User: The target is small ribosomal subunit protein bS16 from the Terrabacteria group: MAVKLRLKRIGGRQKPFYRIVAADSRSPRDGKFIEMIGTYNPVKGKDEINIDEEKALKWLNNGAEVTDTVRNIFSRKGIMEKYANSKTKASKKEVKKD
The starting nanobody, numbered sequentially along its chain, is: QVQLQESGGGLVQAGGSLRLSCAASGNSDSNGLMGWYRQAPGKEREFVAAIFYNGGTLYADSVKGRFTISRDNAKNTVYLQMNSLKPEDTAVYYCASDDDDYWGQGTQVTVSS

This is the structural model for those sequences.
């Protein structure tokens, strides 16, 4: 199962509020998702980002694809730096095909 | 369904400026999040900037401080003001809507040294 981290709008077009969600990349576009990771309120000059960092790192470590907007938001909160540092410290287990 | 029309690309000297425009028509629900991506020859498409309906913005680190994204909601148009251009900014620039569900045809930006 391929998982994508993406924004899901829950407000109206003129009052958008977003969930940051993990969703199956093959799921219908009806808005179902596996887990909520956080929220983003994109107000000019006063946007709010709330992220469950443990959940975010869990999905990143499990190889989830990340949309560019979610990646940018994670970078602003230092999550992508923490992910990169943890990856540098740990060797990936070699995958045996046989 | 939404149609996206980019304009404003061209050839410019390093240090110069360009202003890209993207007019959206059709599905108004898809313009809550609009943005710019770019693809240089032989490279993967990369994120440049995004703007939300209420004016929140996101920028790639490589363009922060030099590029400014803005929007005119009455015209369903998004702008990318590109200042202090570098040869590394040379690419086809694409307008995108709804977190890359819809794409324009692209406009070429070439920055010469």
């Amino acid at each position: 199962m391929a998982v994508k981290l993406r924004l899901k709008r829950i407000g109206g077009r003129q009052k958008p509020f977003y969930r940051i969600v993990a969703a199956d990349s093959r799921s219908p576009r009806d808005g179902k998702f596996i887990e909520m990771i956080g929220t983003y309120n994109p107000v000019k000059g006063k946007d709010e980002i709330n992220i469950d960092e443990e959940k975010a790192l869990k999905w990143l470590n499990n190889g989830a694809e990340v949309t560019d907007t979610v990646r940018n938001i994670f970078s602003r909160k230092g999550i992508m730096e923490k992910y990169a540092n943890s990856k540098t410290k740990a060797s990936k287990k070699e995958v045996k095909k046989d | 369904q939404v149609q996206l029309q980019e304009s404003g690309g061209g050839l410019v000297q390093a240090g110069g400026s360009l202003r890209l425009s993207c007019a959206a028509s059709g599905n108004s629900d898809s313009n809550g999040l609009m943005g710019w991506y770019r693809q240089a020859p032989g490279k993967e498409r990369e994120f440049v900037a995004a703007i939300f309906y209420n004016g929140g913005t996101l920028y790639a680190d490589s363009v922060k401080g030099r590029f400014t994204i803005s929007r005119d909601n009455a015209k369903n148009t998004v702008y990318l003001q590109m200042n202090s251009l570098k040869p590394e900014d040379t690419a086809v620039y694409y307008c995108a809507s709804d977190d890359d569900d819809y794409w324009g045809q692209g406009t070429q930006v070439t920055v010469s040294s």

Model: All structures and binding changes here are computed predictions for each variant, not measurements.

User: What does S28I in CDR1 do?

Model: It is expected to hurt. Ile28 rests against the target's Arg13 just as serine does, and the binder's Leu33 gains contact with target Thr69. These contacts don't explain the decline, and the starting design remains the reference.

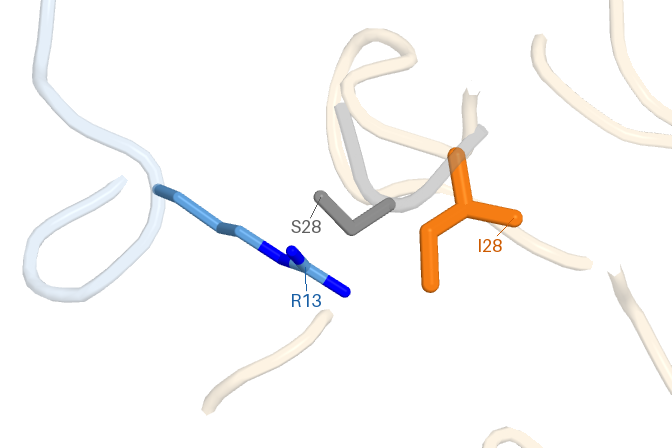
S28I beside target Arg13, with the old side chain gray, the new one orange and target residues blue. Only one of the repeated predictions is pictured each time, with dashes for its possible hydrogen bonds; only those that persist from model to model count as bonds in the text.

User: What about S28R with Y53G in CDR2?

Model: The pair is expected to hurt, and the model cannot place the nanobody reliably. Glycine removes the ring lying against the target's Arg13, Gln14 and Pro16, while Arg28 may bring a positive charge near Arg13. Either could be responsible.

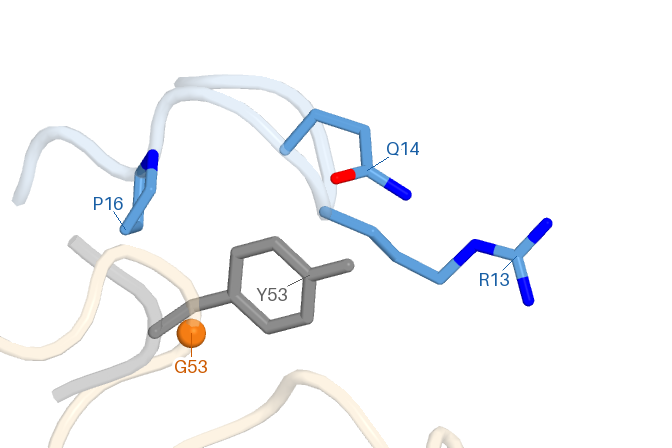
Y53G with target Arg13, Gln14 and Pro16.

User: And L33V in CDR1?

Model: This is expected to help, and it becomes the reference. Leu33 only grazes the target's Leu7, Tyr18 and Thr69, whereas the shorter valine settles against Tyr18, perhaps letting the loop sit closer. The binder's Asn31 gains a backbone hydrogen bond to Tyr18, although bonds to target Arg9 and Lys44 are lost.

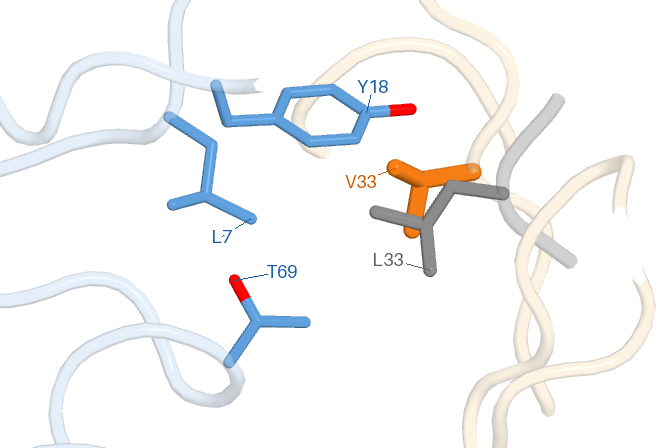
L33V with target Leu7, Tyr18 and Thr69.

User: How does G55W in CDR2 fare with Y102Q in CDR3?

Model: Together they are expected to hurt badly, leaving no dependable binding arrangement. In the reference, Gly55 brushes the target's Lys44 and Tyr102 brushes its Arg29. Tryptophan may crowd the CDR2 turn, but the two effects cannot be separated.

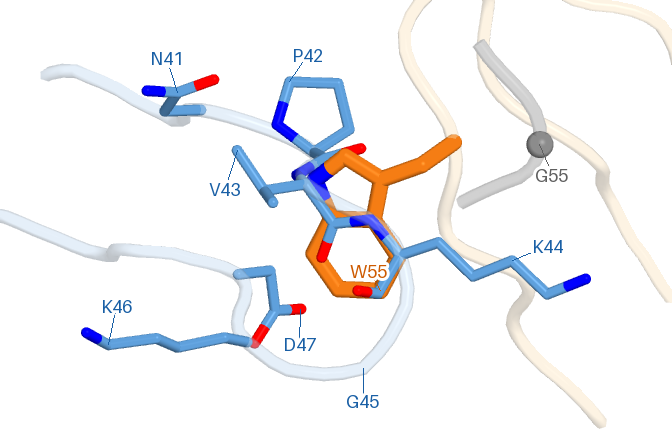
G55W laid onto the reference pose, beside the target stretch from Asn41 to Asp47.

User: What happens with N54S in CDR2 and D98G in CDR3?

Model: They are expected to help, and both join the reference. Like asparagine, Ser54 touches the target's Pro16 and hydrogen bonds to its Pro42 backbone. Asp98 has no stable partner, and Gly98 just reaches target Arg29. The gain may lie elsewhere, as the binder's Tyr37, Gly56 and Asp99 form hydrogen bonds to Asp68, Pro42 and Thr69, respectively.

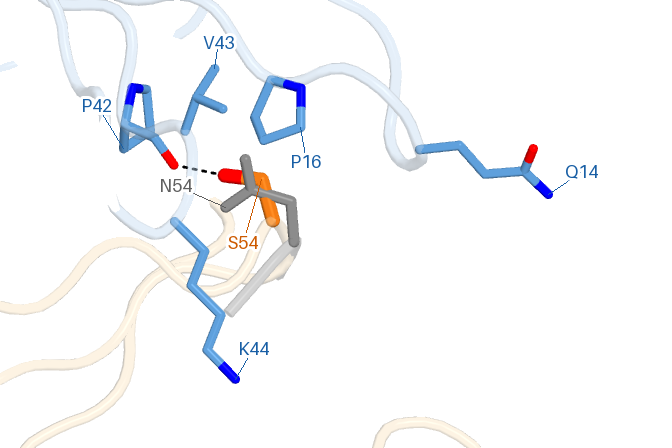
N54S with target Gln14, Pro16, Pro42, Val43 and Lys44.

User: What about N31T and G32D in CDR1?

Model: This variant is expected to help and becomes the reference. Thr31 gives up asparagine's contacts with the target's Leu7, Tyr18 and Arg29, and only skims Arg13. Where glycine makes little contact, Asp32 lies against Arg9 and Arg13, forms salt bridges with Arg9 and Arg29, and hydrogen bonds to Tyr18. A carboxylate plausibly suits this basic patch, though the mutations arrive together.

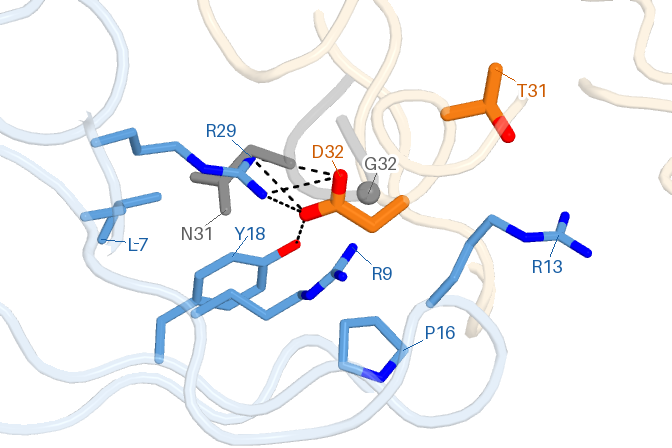
G32D and N31T with target Leu7, Arg9, Arg13, Pro16, Tyr18 and Arg29.

User: And Y53K with L58Y, both in CDR2?

Model: They are expected to hurt severely, and the docking becomes uncertain. Lysine replaces a ring with a positive charge near the target's Arg13. Tyrosine may be too bulky where Leu58 meets the target helix at Thr69, Asn72 and Ile73.

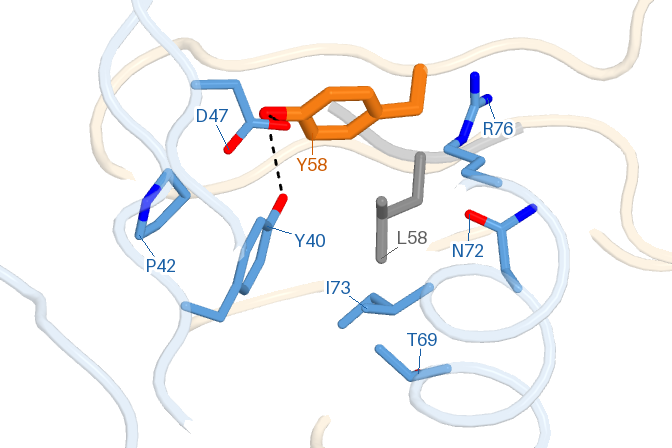
L58Y with target Tyr40, Pro42, Asp47, Thr69, Asn72, Ile73 and Arg76.

User: What does D99L in CDR3 do?

Model: It is expected to hurt a great deal. Leucine touches the target's Leu7 and Thr69 but cannot keep aspartate's hydrogen bond to Thr69. Target Arg29 trades its salt bridge with the binder's Asp32 for one with Asp101, and binder Tyr37 and Phe52 lose contacts. The added hydrophobic contact apparently cannot replace the polar network.

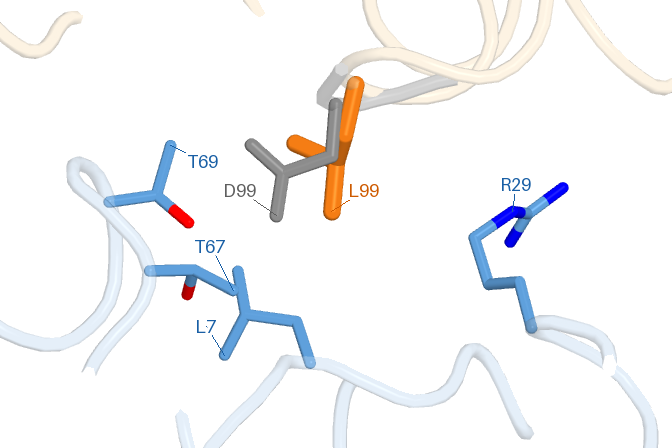
D99L with target Leu7, Arg29, Thr67 and Thr69.

User: How about F52L and T57P in CDR2?

Model: These are expected to hurt heavily, with no trustworthy placement. Phe52 nestles among the target's Leu7, Tyr18, Tyr40 and Pro42, a space leucine may underfill. Thr57 hardly touches the target, but proline could distort the binder's backbone.

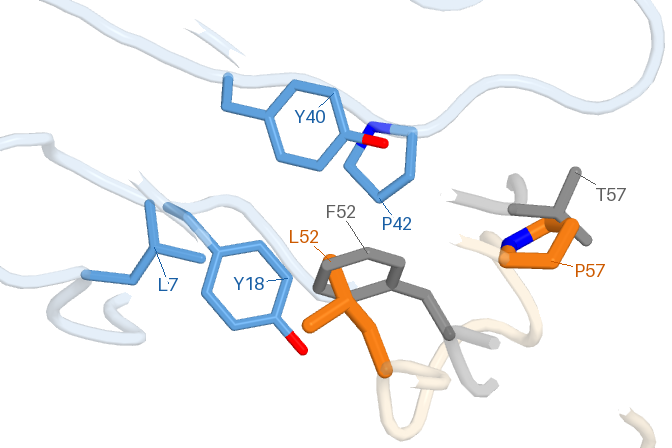
F52L and T57P with target Leu7, Tyr18, Tyr40 and Pro42.

User: And G56W in CDR2 with G98P in CDR3?

Model: This combination is expected to hurt greatly, and the model finds no convincing fit. Gly56 makes a backbone hydrogen bond with the target's Pro42, a close approach that tryptophan might block. Proline could also constrain CDR3 where Gly98 grazes target Arg29.

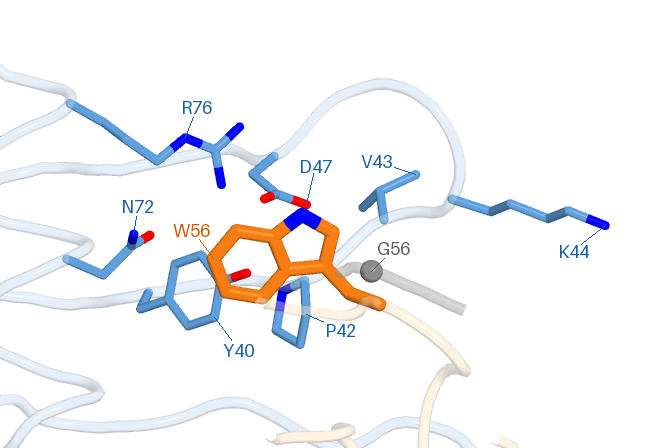
G56W with target Tyr40, Pro42, Val43, Lys44, Asp47, Asn72 and Arg76.

User: What about L58F with D99N?

Model: They are expected to hurt sharply, again leaving the pose unresolved. Phenylalanine puts a ring where Leu58 meets the target helix, and asparagine removes the charge from the residue bonding to target Thr69. Both aromatic replacements at 58 fare poorly, but neither is tested alone.

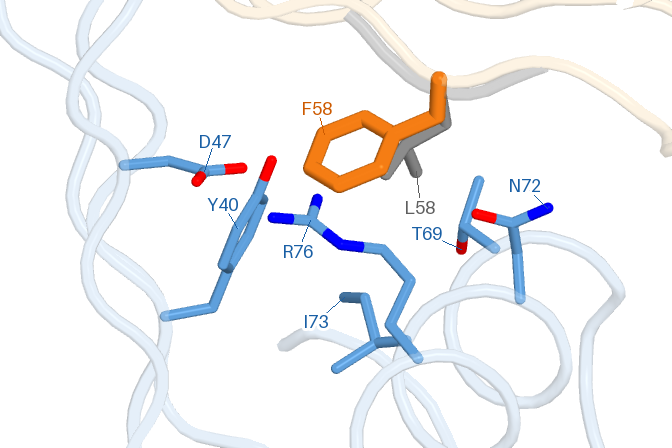
L58F laid onto the reference pose, with target Tyr40, Asp47, Thr69, Asn72, Ile73 and Arg76.

User: What does S54Q do?

Model: It is expected to make little difference, so Ser54 stays. Glutamine exchanges serine's contacts with the target's Pro16 and Pro42 for packing against Lys15 and Val43. The backbone hydrogen bond to target Lys44 survives, and the exchange seems roughly even.

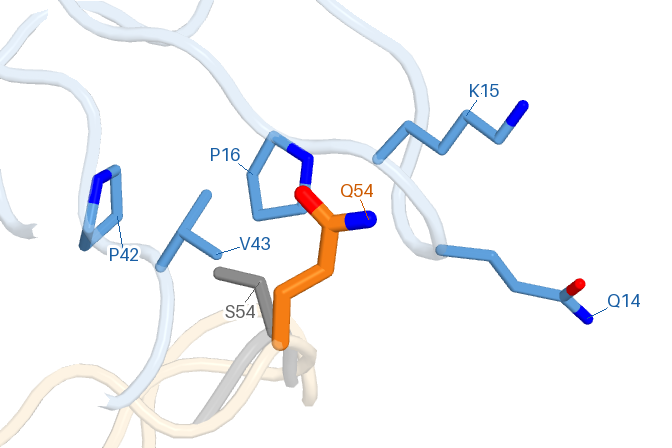
S54Q with target Gln14, Lys15, Pro16, Pro42 and Val43.

User: And D29R with D32S in CDR1?

Model: The pair is expected to hurt considerably. At binder position 29, a salt bridge and backbone hydrogen bond to the target's Arg9 give way to like charges close together. Ser32 keeps contact with target Arg13 and Tyr18 but loses both salt bridges. Poorer charge matching is the likely cause.

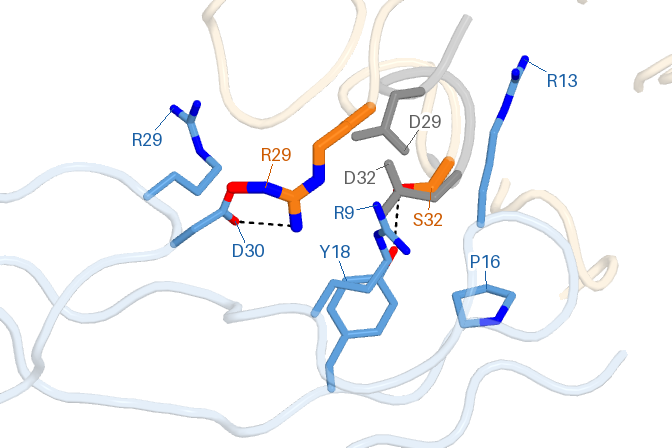
D32S and D29R with target Arg9, Arg13, Pro16, Tyr18, Arg29 and Asp30.

User: What about D32E?

Model: That is expected to hurt badly. Glutamate keeps the salt bridge to the target's Arg9 and the hydrogen bond to Tyr18, but loses Arg29 and Arg13. The binder's Asp29 switches from Arg9 to Arg13, and its Asp99 loses the bond to Thr69. Since the charge is unchanged, side-chain length appears to matter too.

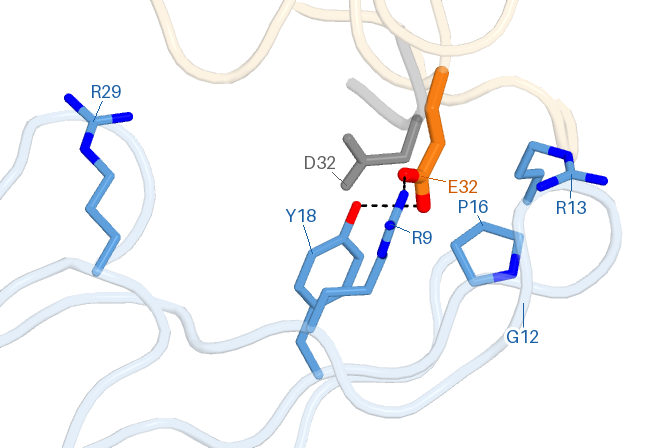
D32E with target Arg9, Gly12, Arg13, Pro16, Tyr18 and Arg29.

User: How does Y53Q fare?

Model: It is expected to hurt. Glutamine touches only the target's Gln14, whereas tyrosine also covers Arg13 and Pro16, and the binder's Ser54 loses its backbone bond to Lys44. A broad ring seems better at spanning this loop.

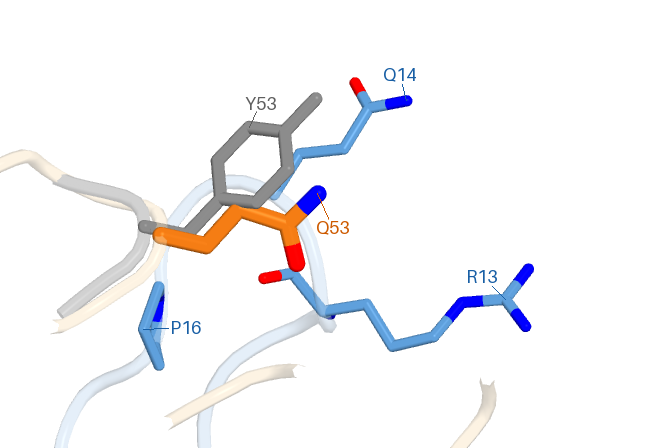
Y53Q with target Arg13, Gln14 and Pro16.

User: And Y53W with L58I?

Model: Binding is expected to stay about level, so the reference stands. Trp53 covers the same target loop residues as tyrosine, and Ile58 meets the same helix residues as leucine, though the binder's Tyr37 loses contact with Asp68. Preserving aromatic and aliphatic character probably explains the tolerance.

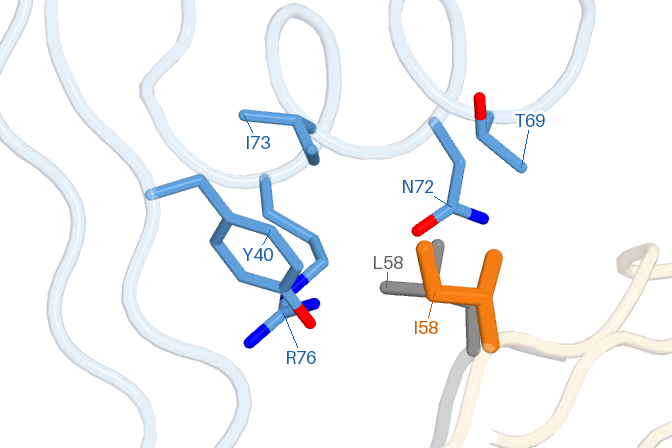
L58I with target Tyr40, Thr69, Asn72, Ile73 and Arg76.

User: What about D32G with S54N?

Model: These reversions are expected to hurt substantially. Gly32 only skims the target's Arg9 and Tyr18, without aspartate's salt bridges. Asn54 keeps the backbone bond to target Lys44 but loses Pro16 and Pro42. Given the other results at 32, losing aspartate probably contributes, though this pair doesn't isolate it.

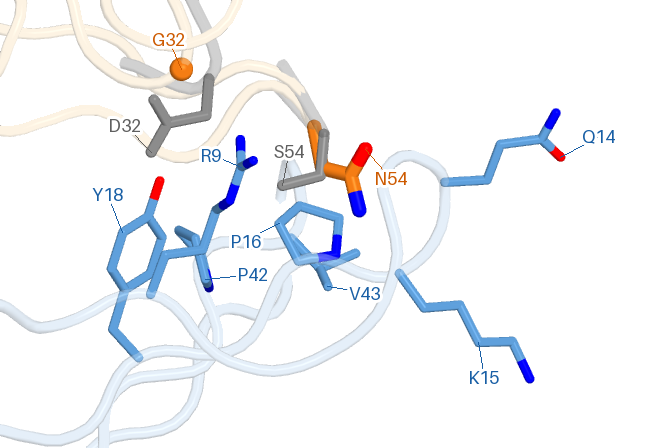
S54N and D32G with target Arg9, Gln14, Lys15, Pro16, Tyr18, Pro42 and Val43.

User: Which design is best overall?

Model: The reference carrying N31T, G32D, L33V, N54S and D98G has a confidently modelled interface and is predicted to bind far better than the start: QVQLQESGGGLVQAGGSLRLSCAASGNSDSTDVMGWYRQAPGKEREFVAAIFYSGGTLYADSVKGRFTISRDNAKNTVYLQMNSLKPEDTAVYYCASGDDDYWGQGTQVTVSS

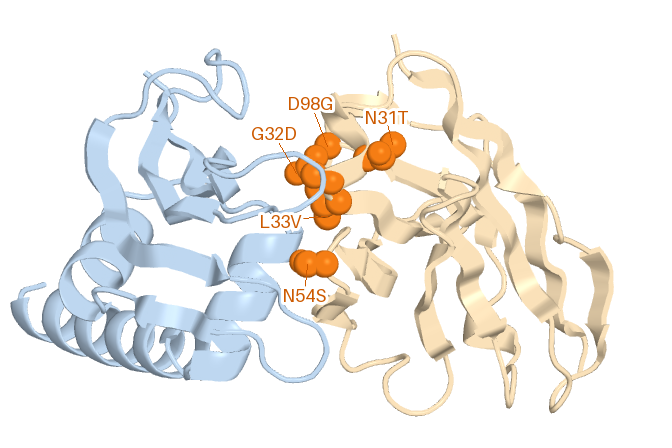
The final complex, with the target pale blue, the binder pale orange and side chains differing from the start as orange spheres.

User: What does this target want from a binder?

Model: The predictions favor acidic CDR1 residues facing the target's arginines: Asp29 against Arg9, and specifically aspartate at 32, bridging Arg9 and Arg29. Beside them, valine is preferred to leucine at 33.

In CDR2, the favored design has Phe52 among the target's Leu7, Tyr18, Tyr40 and Pro42, tyrosine or tryptophan at 53 over the Arg13 loop, and leucine or isoleucine at 58 against the helix. Serine or glutamine suits 54, which, like Gly56, bonds through its backbone. Binder Asp99 hydrogen bonds to target Thr69, while framework Tyr37 and Phe47 rest on Asp68.

The predictions argue against isoleucine at 28, glutamate at 32, glutamine at 53 and leucine at 99. With less certainty, because the mutations come in pairs, they also discourage positive charges near the target's arginines, tryptophan at 55 or 56, rings at 58, and proline at 57 or 98.